# Editing a minibinder against oligoribonuclease

The target was oligoribonuclease: MSASRLVWIDMEMSGLVPERERVLEIAVIVTDGNLEIIAEGPELVLHQPDSLLDAMDDWNKEHHGASGLIEKVRASTITEADAEEAIVSFLKEHVEPKKAPLAGNTVHQDKRFLQLYLPAIDDFLHYRIVDVSTVKELAARWYPEAYSRRPNKQNTHRALDDIRESIEELRYYRQAIFR

The starting binder was: MSEAERILERFREALDYYGYKGNLFEQILIAMKYMLKAGISLDEAAALLREAAREFPLVTDEEIEEALEEARKEVEQ

A model of the two together, with the target as the first chain:
Amino acid sequence: MSASRLVWIDMEMSGLVPERERVLEIAVIVTDGNLEIIAEGPELVLHQPDSLLDAMDDWNKEHHGASGLIEKVRASTITEADAEEAIVSFLKEHVEPKKAPLAGNTVHQDKRFLQLYLPAIDDFLHYRIVDVSTVKELAARWYPEAYSRRPNKQNTHRALDDIRESIEELRYYRQAIFR
Amino acid sequence: MSEAERILERFREALDYYGYKGNLFEQILIAMKYMLKAGISLDEAAALLREAAREFPLVTDEEIEEALEEARKEVEQ
């Protein structure tokens, strides 16, 4: 049922201010409304200029450097336009235009970057979102014992794995705290 | 302000964003490396990072201790 499907996106960015920063990595997965994976899409590292990468603060350089992401970004030939085309083509195979909400963890931030730099992706999605961080905030406040037993994050340095972990976390909350 | 205090302020900023997305271990590891470079002992760095991480409401004490233990292993290699 494509009408109930969710488009999961995770991104790595050069920093937190969308107007000054750029997307470094993006991955996408489509699930049904029961959080079962329908398709795993591309995981893309985007090229960005050396001036952007060199301007990152030292902490963010260390954060992305540990995964080797900075060097992959320098070496990539994938433009923002290339990434848009690849991801929209993938989405067209699995969801109808303007029907699937954007899902993720703290995904409102990802949406700001999509609107600025990858707008064809944002335009393809429904405007509503499914944000695991919202459920996380409420679980911590209302169900602290269930929250403490949530699945652990593994630092695998793969954007697709980060998406799978967000899906698993939401599935956990569905079973642990939703009636 | 001391070098430790500067590292802790940046750690809190990083944890507020990346820890919210579940990256506690990685942020602790980065902070621990900076503290060691600044001449702070591993034991003191761990104690300072433990107290700073407890300020973050979305992590448990168990998660903090696991992250510290893994970060110790990583820096001692």

All structures and effects described here were computed rather than measured.

## 1. p.Arg10Phe and p.Tyr17Arg

Pairing p.Arg10Phe with p.Tyr17Arg made predicted binding far weaker. In the binder's first helix, Arg10 had formed a salt bridge with target Asp57 and rested against target Trp59, while Tyr17 had covered target Leu16. The variant could not be placed reliably, so its contacts were unknown. The starting binder remained the parent sequence.

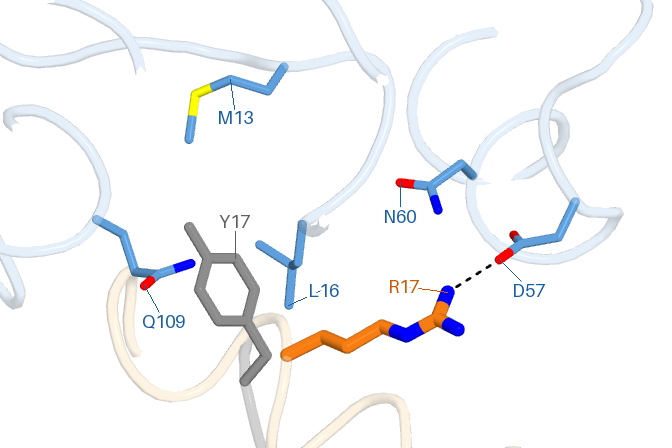
The p.Tyr17Arg edit near target Met13, Leu16 and Gln109, with the old side chain gray, the new one orange and target residues blue. Each close-up shows one of several predicted models, with close polar atoms joined by dashes; only those that persist from model to model count as bonds in the text.

## 2. p.Tyr20Gly

The loop edit p.Tyr20Gly left predicted binding about the same and was not kept. Glycine gave up the tyrosine's contacts with target Ser133 and Glu137 but preserved a backbone hydrogen bond to target Lys136, suggesting that the ring was dispensable.

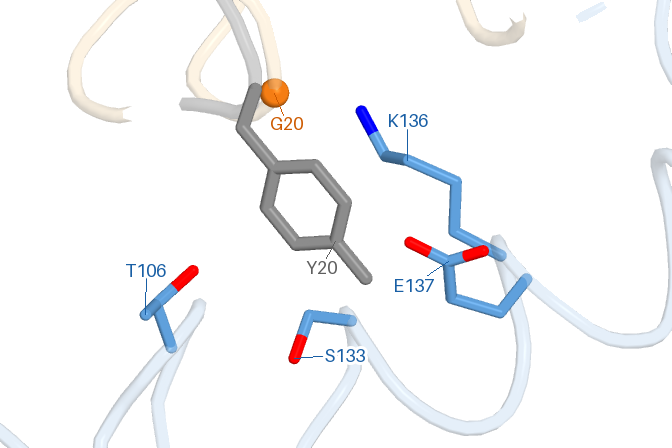
The p.Tyr20Gly edit beside target Ser133, Lys136 and Glu137.

## 3. p.Lys21Gln and p.Gln27Met

With p.Lys21Gln and p.Gln27Met, the modelled interface deteriorated, and both were dropped. Neutral glutamine at binder loop position 21 lost the salt bridge to target Asp10. In the second helix, binder Met27 lay against target Trp59, whereas glutamine had hydrogen-bonded to target Trp59 and His63. Either polar loss could have been responsible.

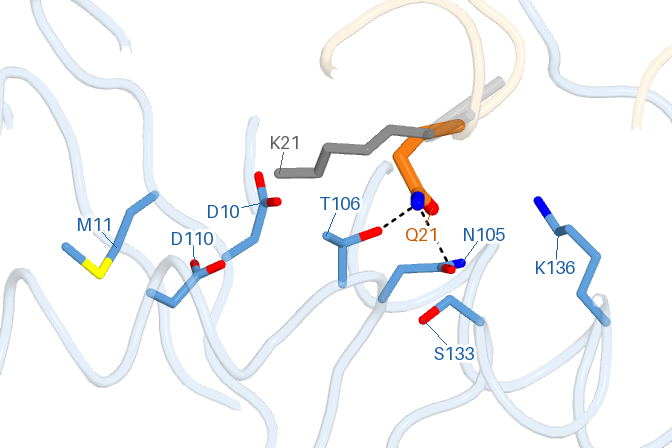
The p.Lys21Gln edit near target Asp10, Asn105 and Thr106.

## 4. p.Tyr34Leu

The second-helix edit p.Tyr34Leu was expected to enhance affinity and entered the parent sequence. Leucine still touched target Trp59, although it could not reproduce tyrosine's hydrogen bond to the backbone of target Asp58. Elsewhere, binder Lys21 and Lys33 gained packing, while binder Tyr18 and Gln27 lost hydrogen bonds. A compact hydrophobic side chain may have fitted better beside the tryptophan.

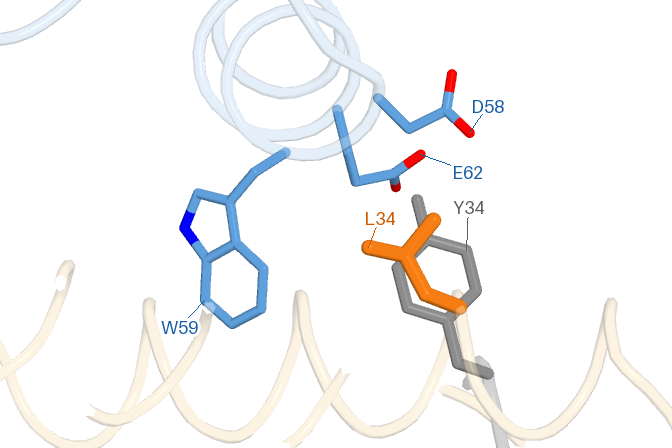
The p.Tyr34Leu edit beside target Asp58, Trp59 and Glu62.

## 5. p.Phe11Asp

Predicted binding was much weaker with p.Phe11Asp, which was discarded. Phenylalanine in the binder's first helix had leaned on target Trp59, but aspartate scarcely reached it. Binder Gln27 also lost its hydrogen bond to that tryptophan, and binder Arg10 switched its salt bridge from target Asp57 to Asp58. A short, charged group was probably a poor partner for the aromatic ring.

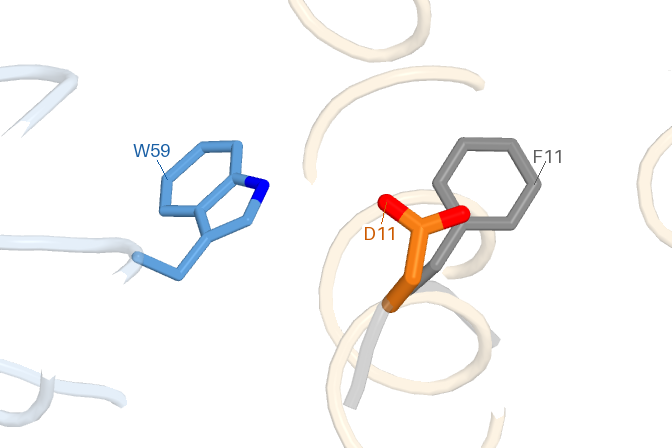
The p.Phe11Asp edit next to target Trp59.

## 6. p.Glu63Arg

The fourth-helix edit p.Glu63Arg had little effect on predicted binding, so the parent sequence stood. Glutamate's salt bridge to target Arg150 gave way to neighbouring positive charges. However, the new arginine packed against target Arg150 and Asn152, hydrogen-bonding to the former's backbone and to the latter, which may have offset the repulsion.

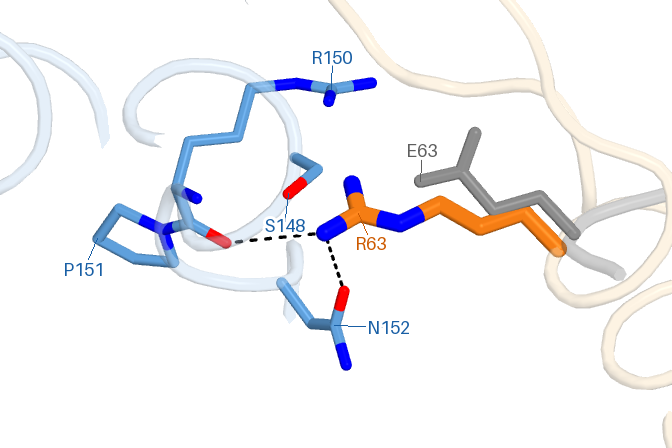
The p.Glu63Arg edit near target Arg150 and Asn152.

## 7. p.Tyr20Gly, p.Ala31Gly, p.Lys37Arg and p.Lys73Arg

Together, p.Tyr20Gly, p.Ala31Gly, p.Lys37Arg and p.Lys73Arg improved the modelled interface, and all joined the parent sequence. Binder Gly20 retained only the backbone bond to target Lys136. In the binder's second helix, Gly31 lost most of alanine's contact with target Trp59, Arg37 preserved lysine's salt bridge to target Glu62, and Glu26 gained a hydrogen bond to target His157. Binder position 73 had no lasting contact before or after. These contacts did not clearly explain the gain, and no single edit could be credited.

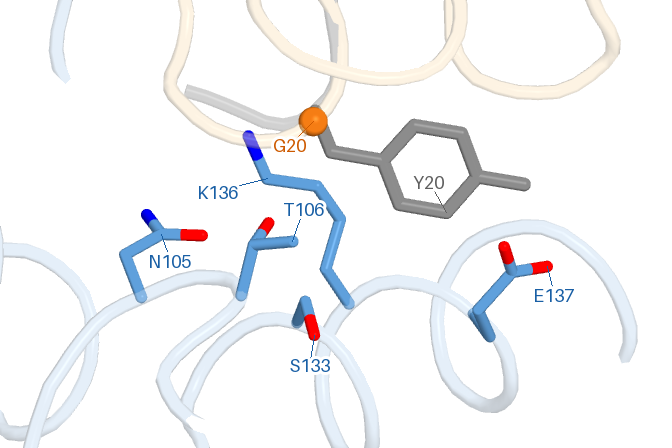
The p.Tyr20Gly edit near target Asn105, Ser133, Lys136 and Glu137.

## 8. p.Tyr17Arg, p.Gly20Asn, p.Leu34Lys and p.Leu58Gly

Combining p.Tyr17Arg, p.Gly20Asn, p.Leu34Lys and p.Leu58Gly was expected to reduce affinity sharply, and none was retained. Binder Arg17 reached target Met11 and Met13 but left target Thr106 and Gln109, while binder Lys34 kept target Trp59 but lost Asp58. Binder loop residue Gly58 maintained its backbone bonds without leucine's packing against target Lys136, Glu137 and Tyr147. New hydrogen bonds, including those from binder Asn20, apparently could not compensate.

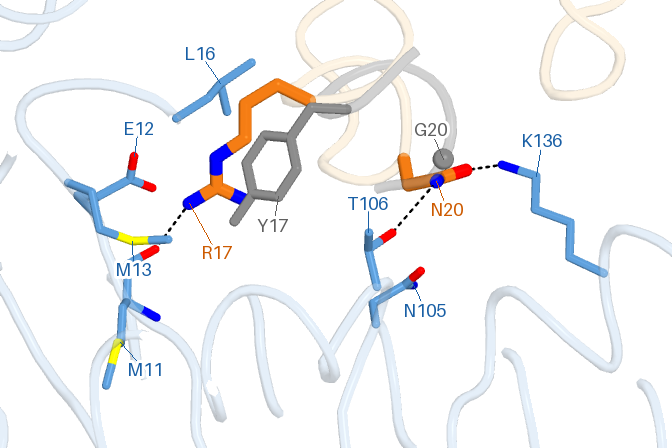
The p.Tyr17Arg and p.Gly20Asn edits among target Met11, Met13, Leu16, Thr106 and Lys136.

## 9. p.Phe11Ser and p.Gly22Tyr

The variant carrying p.Phe11Ser and p.Gly22Tyr had weaker predicted binding and was set aside. Binder Ser11 still touched target Trp59, though serine offers far less nonpolar surface than phenylalanine. In the binder's loop, Tyr22 added a hydrogen bond to target Glu12 and met target His63, while binder Tyr18 lost its packing against that histidine. Either the smaller serine or a crowded loop could have accounted for the decline.

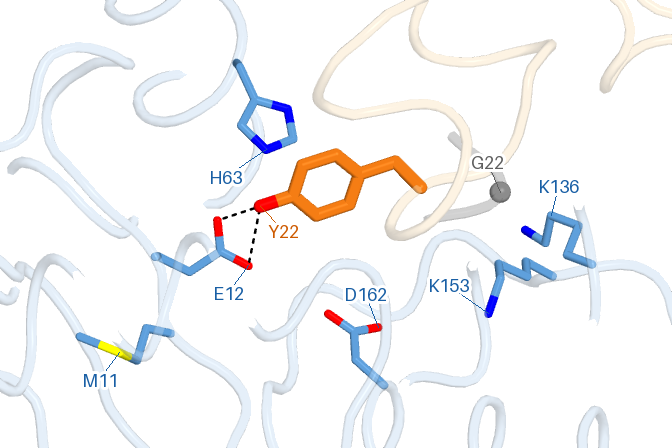
The p.Gly22Tyr edit near target Glu12, His63, Lys136 and Lys153.

## 10. p.Ile40Val

After p.Ile40Val, the modelled interface was essentially unchanged, and the parent sequence stayed. Neither side chain at this binder loop position made lasting contact with the target, consistent with a conservative edit outside the interface.

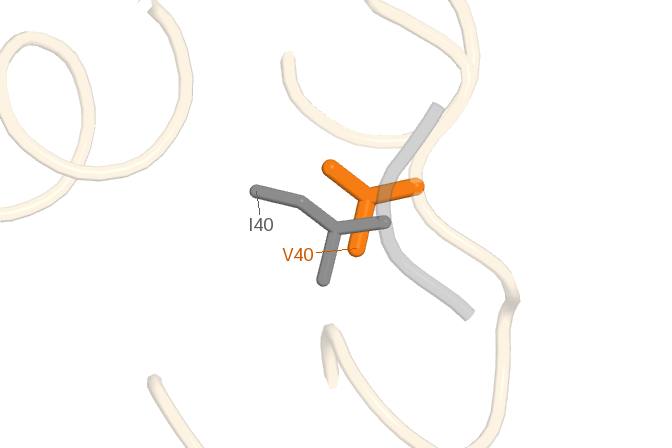
The p.Ile40Val edit, with no target residue near enough to be drawn.

## 11. p.Arg10Phe, p.Glu26Tyr, p.Lys33Glu and p.Leu58Asn

Introducing p.Arg10Phe, p.Glu26Tyr, p.Lys33Glu and p.Leu58Asn made predicted binding far weaker, and the set was abandoned. In the parent sequence, Arg10 and Lys33 had formed salt bridges with target Asp57 and Glu62, respectively. Binder Glu26 had hydrogen-bonded to target His157, and binder Leu58 had supplied nonpolar packing. Removing or reversing positive charges opposite acidic residues plausibly hurt, but no dependable bound arrangement emerged to confirm this.

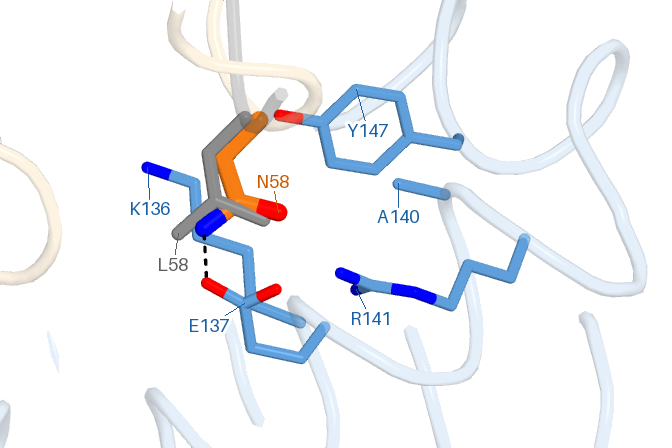
The p.Leu58Asn edit near target Lys136, Glu137 and Tyr147.

## 12. p.Asn23Met

Predicted binding held roughly level with p.Asn23Met, which was not adopted. This second-helix position exchanged contact with target Lys153 for contact with target His63. The binder's first helix gained hydrogen bonds while its Lys33 lost the salt bridge to target Glu62, so gains and losses may have cancelled.

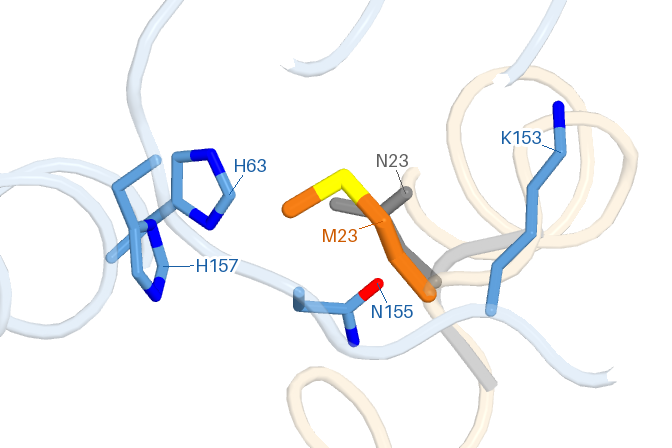
The p.Asn23Met edit near target His63 and Lys153.

## 13. p.Glu26Asn

The second-helix edit p.Glu26Asn was expected to leave affinity much as it was, and was not carried forward. Asparagine settled against target Asn155, replacing glutamate's packing and hydrogen bond with target His157. That histidine contact therefore seemed replaceable.

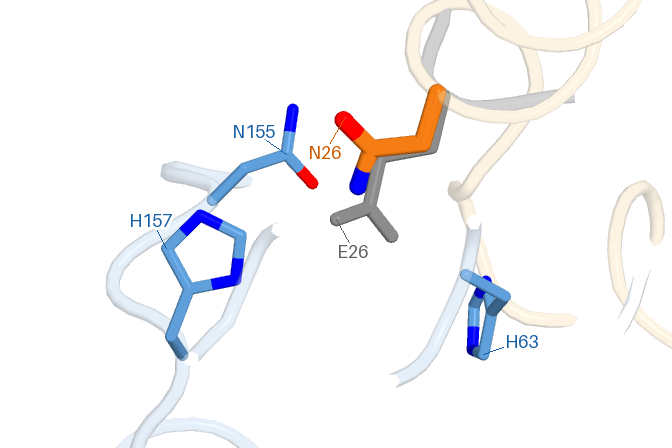
The p.Glu26Asn edit beside target His63, Asn155 and His157.

## 14. p.Ala14Gln and p.Tyr17Lys

With p.Ala14Gln and p.Tyr17Lys in the first helix, the modelled interface deteriorated greatly, and the parent sequence was retained. Binder Gln14 touched target Trp59 as alanine had, but binder Lys17 only grazed target Leu16, Thr106 and Gln109, which tyrosine had covered. A flexible, charged chain probably substituted poorly for the broad ring, although added bulk at position 14 could also have contributed.

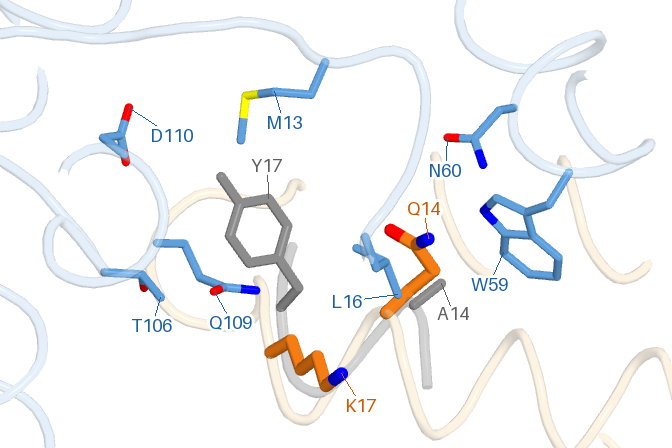
The p.Tyr17Lys and p.Ala14Gln edits near target Leu16, Trp59, Thr106 and Gln109.

## 15. p.Leu8Ala and p.Asn23Met

The pair p.Leu8Ala and p.Asn23Met gave stronger predicted binding, and this variant became the parent sequence. Binder Met23 now reached target His63 as well as Lys153. Binder Arg10, Lys21 and Gln27 gained hydrogen bonds to target Asn60, the Asn105 backbone and His63, respectively. Because p.Asn23Met alone had changed little, p.Leu8Ala appeared to matter, at least in this combination. Neither residue at binder position 8 steadily touched the target, so its effect was presumably indirect, perhaps a shift in how the first helix sat.

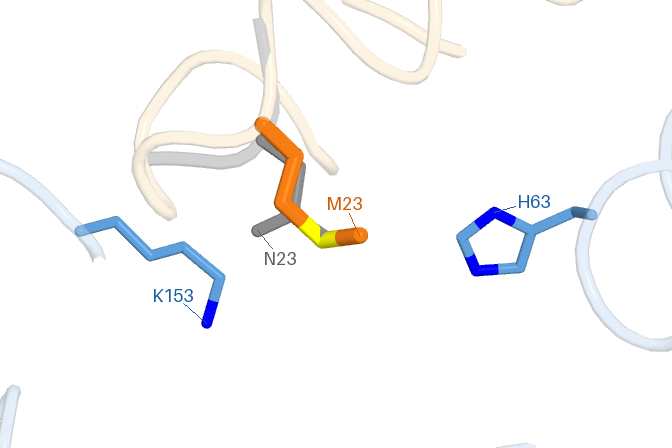
The p.Asn23Met edit beside target His63 and Lys153.

## 16. p.Arg10Val, p.Phe11Tyr, p.Arg37Asn and p.Pro57Met

The edits p.Arg10Val, p.Phe11Tyr, p.Arg37Asn and p.Pro57Met were together expected to reduce affinity greatly and were rejected. Binder Val10 lost arginine's salt bridge to target Asp57 and hydrogen bond to target Asn60, and binder Asn37 lost the bridge to target Glu62. Binder Tyr11 still lay against target Trp59, while binder loop residue Met57 made no lasting contact. The missing charge pairs were a likely cause, though neither was tested alone.

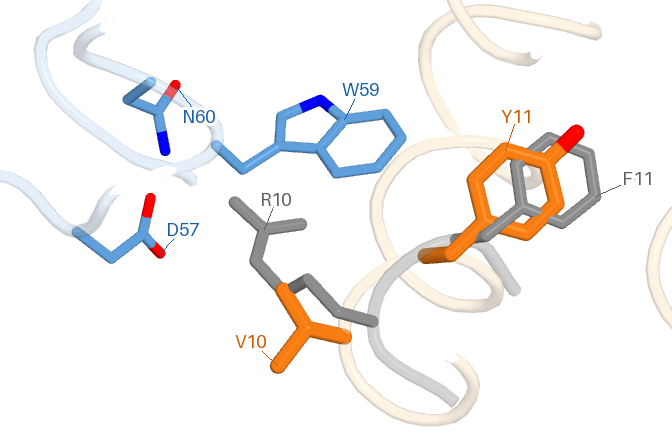
The p.Arg10Val and p.Phe11Tyr edits near target Asp57, Trp59 and Asn60.

## The final design and what the target favors

Variant 15 was the best overall, with a confidently modelled interface and far stronger predicted binding than the start. It carried p.Leu8Ala, p.Tyr20Gly, p.Asn23Met, p.Ala31Gly, p.Tyr34Leu, p.Lys37Arg and p.Lys73Arg.

Its sequence was: MSEAERIAERFREALDYYGGKGMLFEQILIGMKLMLRAGISLDEAAALLREAAREFPLVTDEEIEEALEEARREVEQ

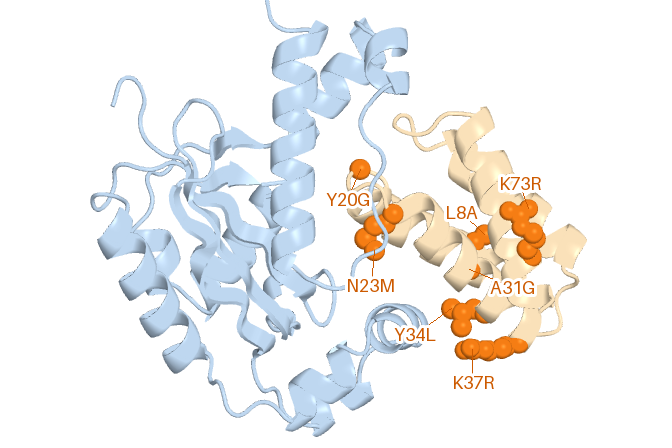
The final complex, with the target pale blue, the binder pale orange and side chains that differ from the start as orange spheres.

The predictions favored surrounding target Trp59 with nonpolar binder side chains: Phe11, Ala14, Ile30 and Leu34. They also favored designs that kept binder Tyr17 over target Leu16, and binder Leu58 against target Lys136, Glu137 and Tyr147. Target His63 was met by binder Tyr18, Met23 and the hydrogen-bonding Gln27.

Acidic target residues were best matched by positive charges, with binder Arg10 facing target Asp57, binder Lys21 facing target Asp10, and binder Lys33 and Arg37 facing target Glu62. Much of this evidence came from combined edits, so individual contributions remained uncertain. Binder positions 20, 26, 40 and 63 tolerated the single edits tried, and position 20 seemed to need only its backbone.

The clearest thing to avoid was aspartate in place of binder Phe11. The predictions also disfavored variants that put a long, positive side chain at binder position 17, removed the hydrophobic bulk at 58, or stripped away the positive charges facing the target's acidic residues.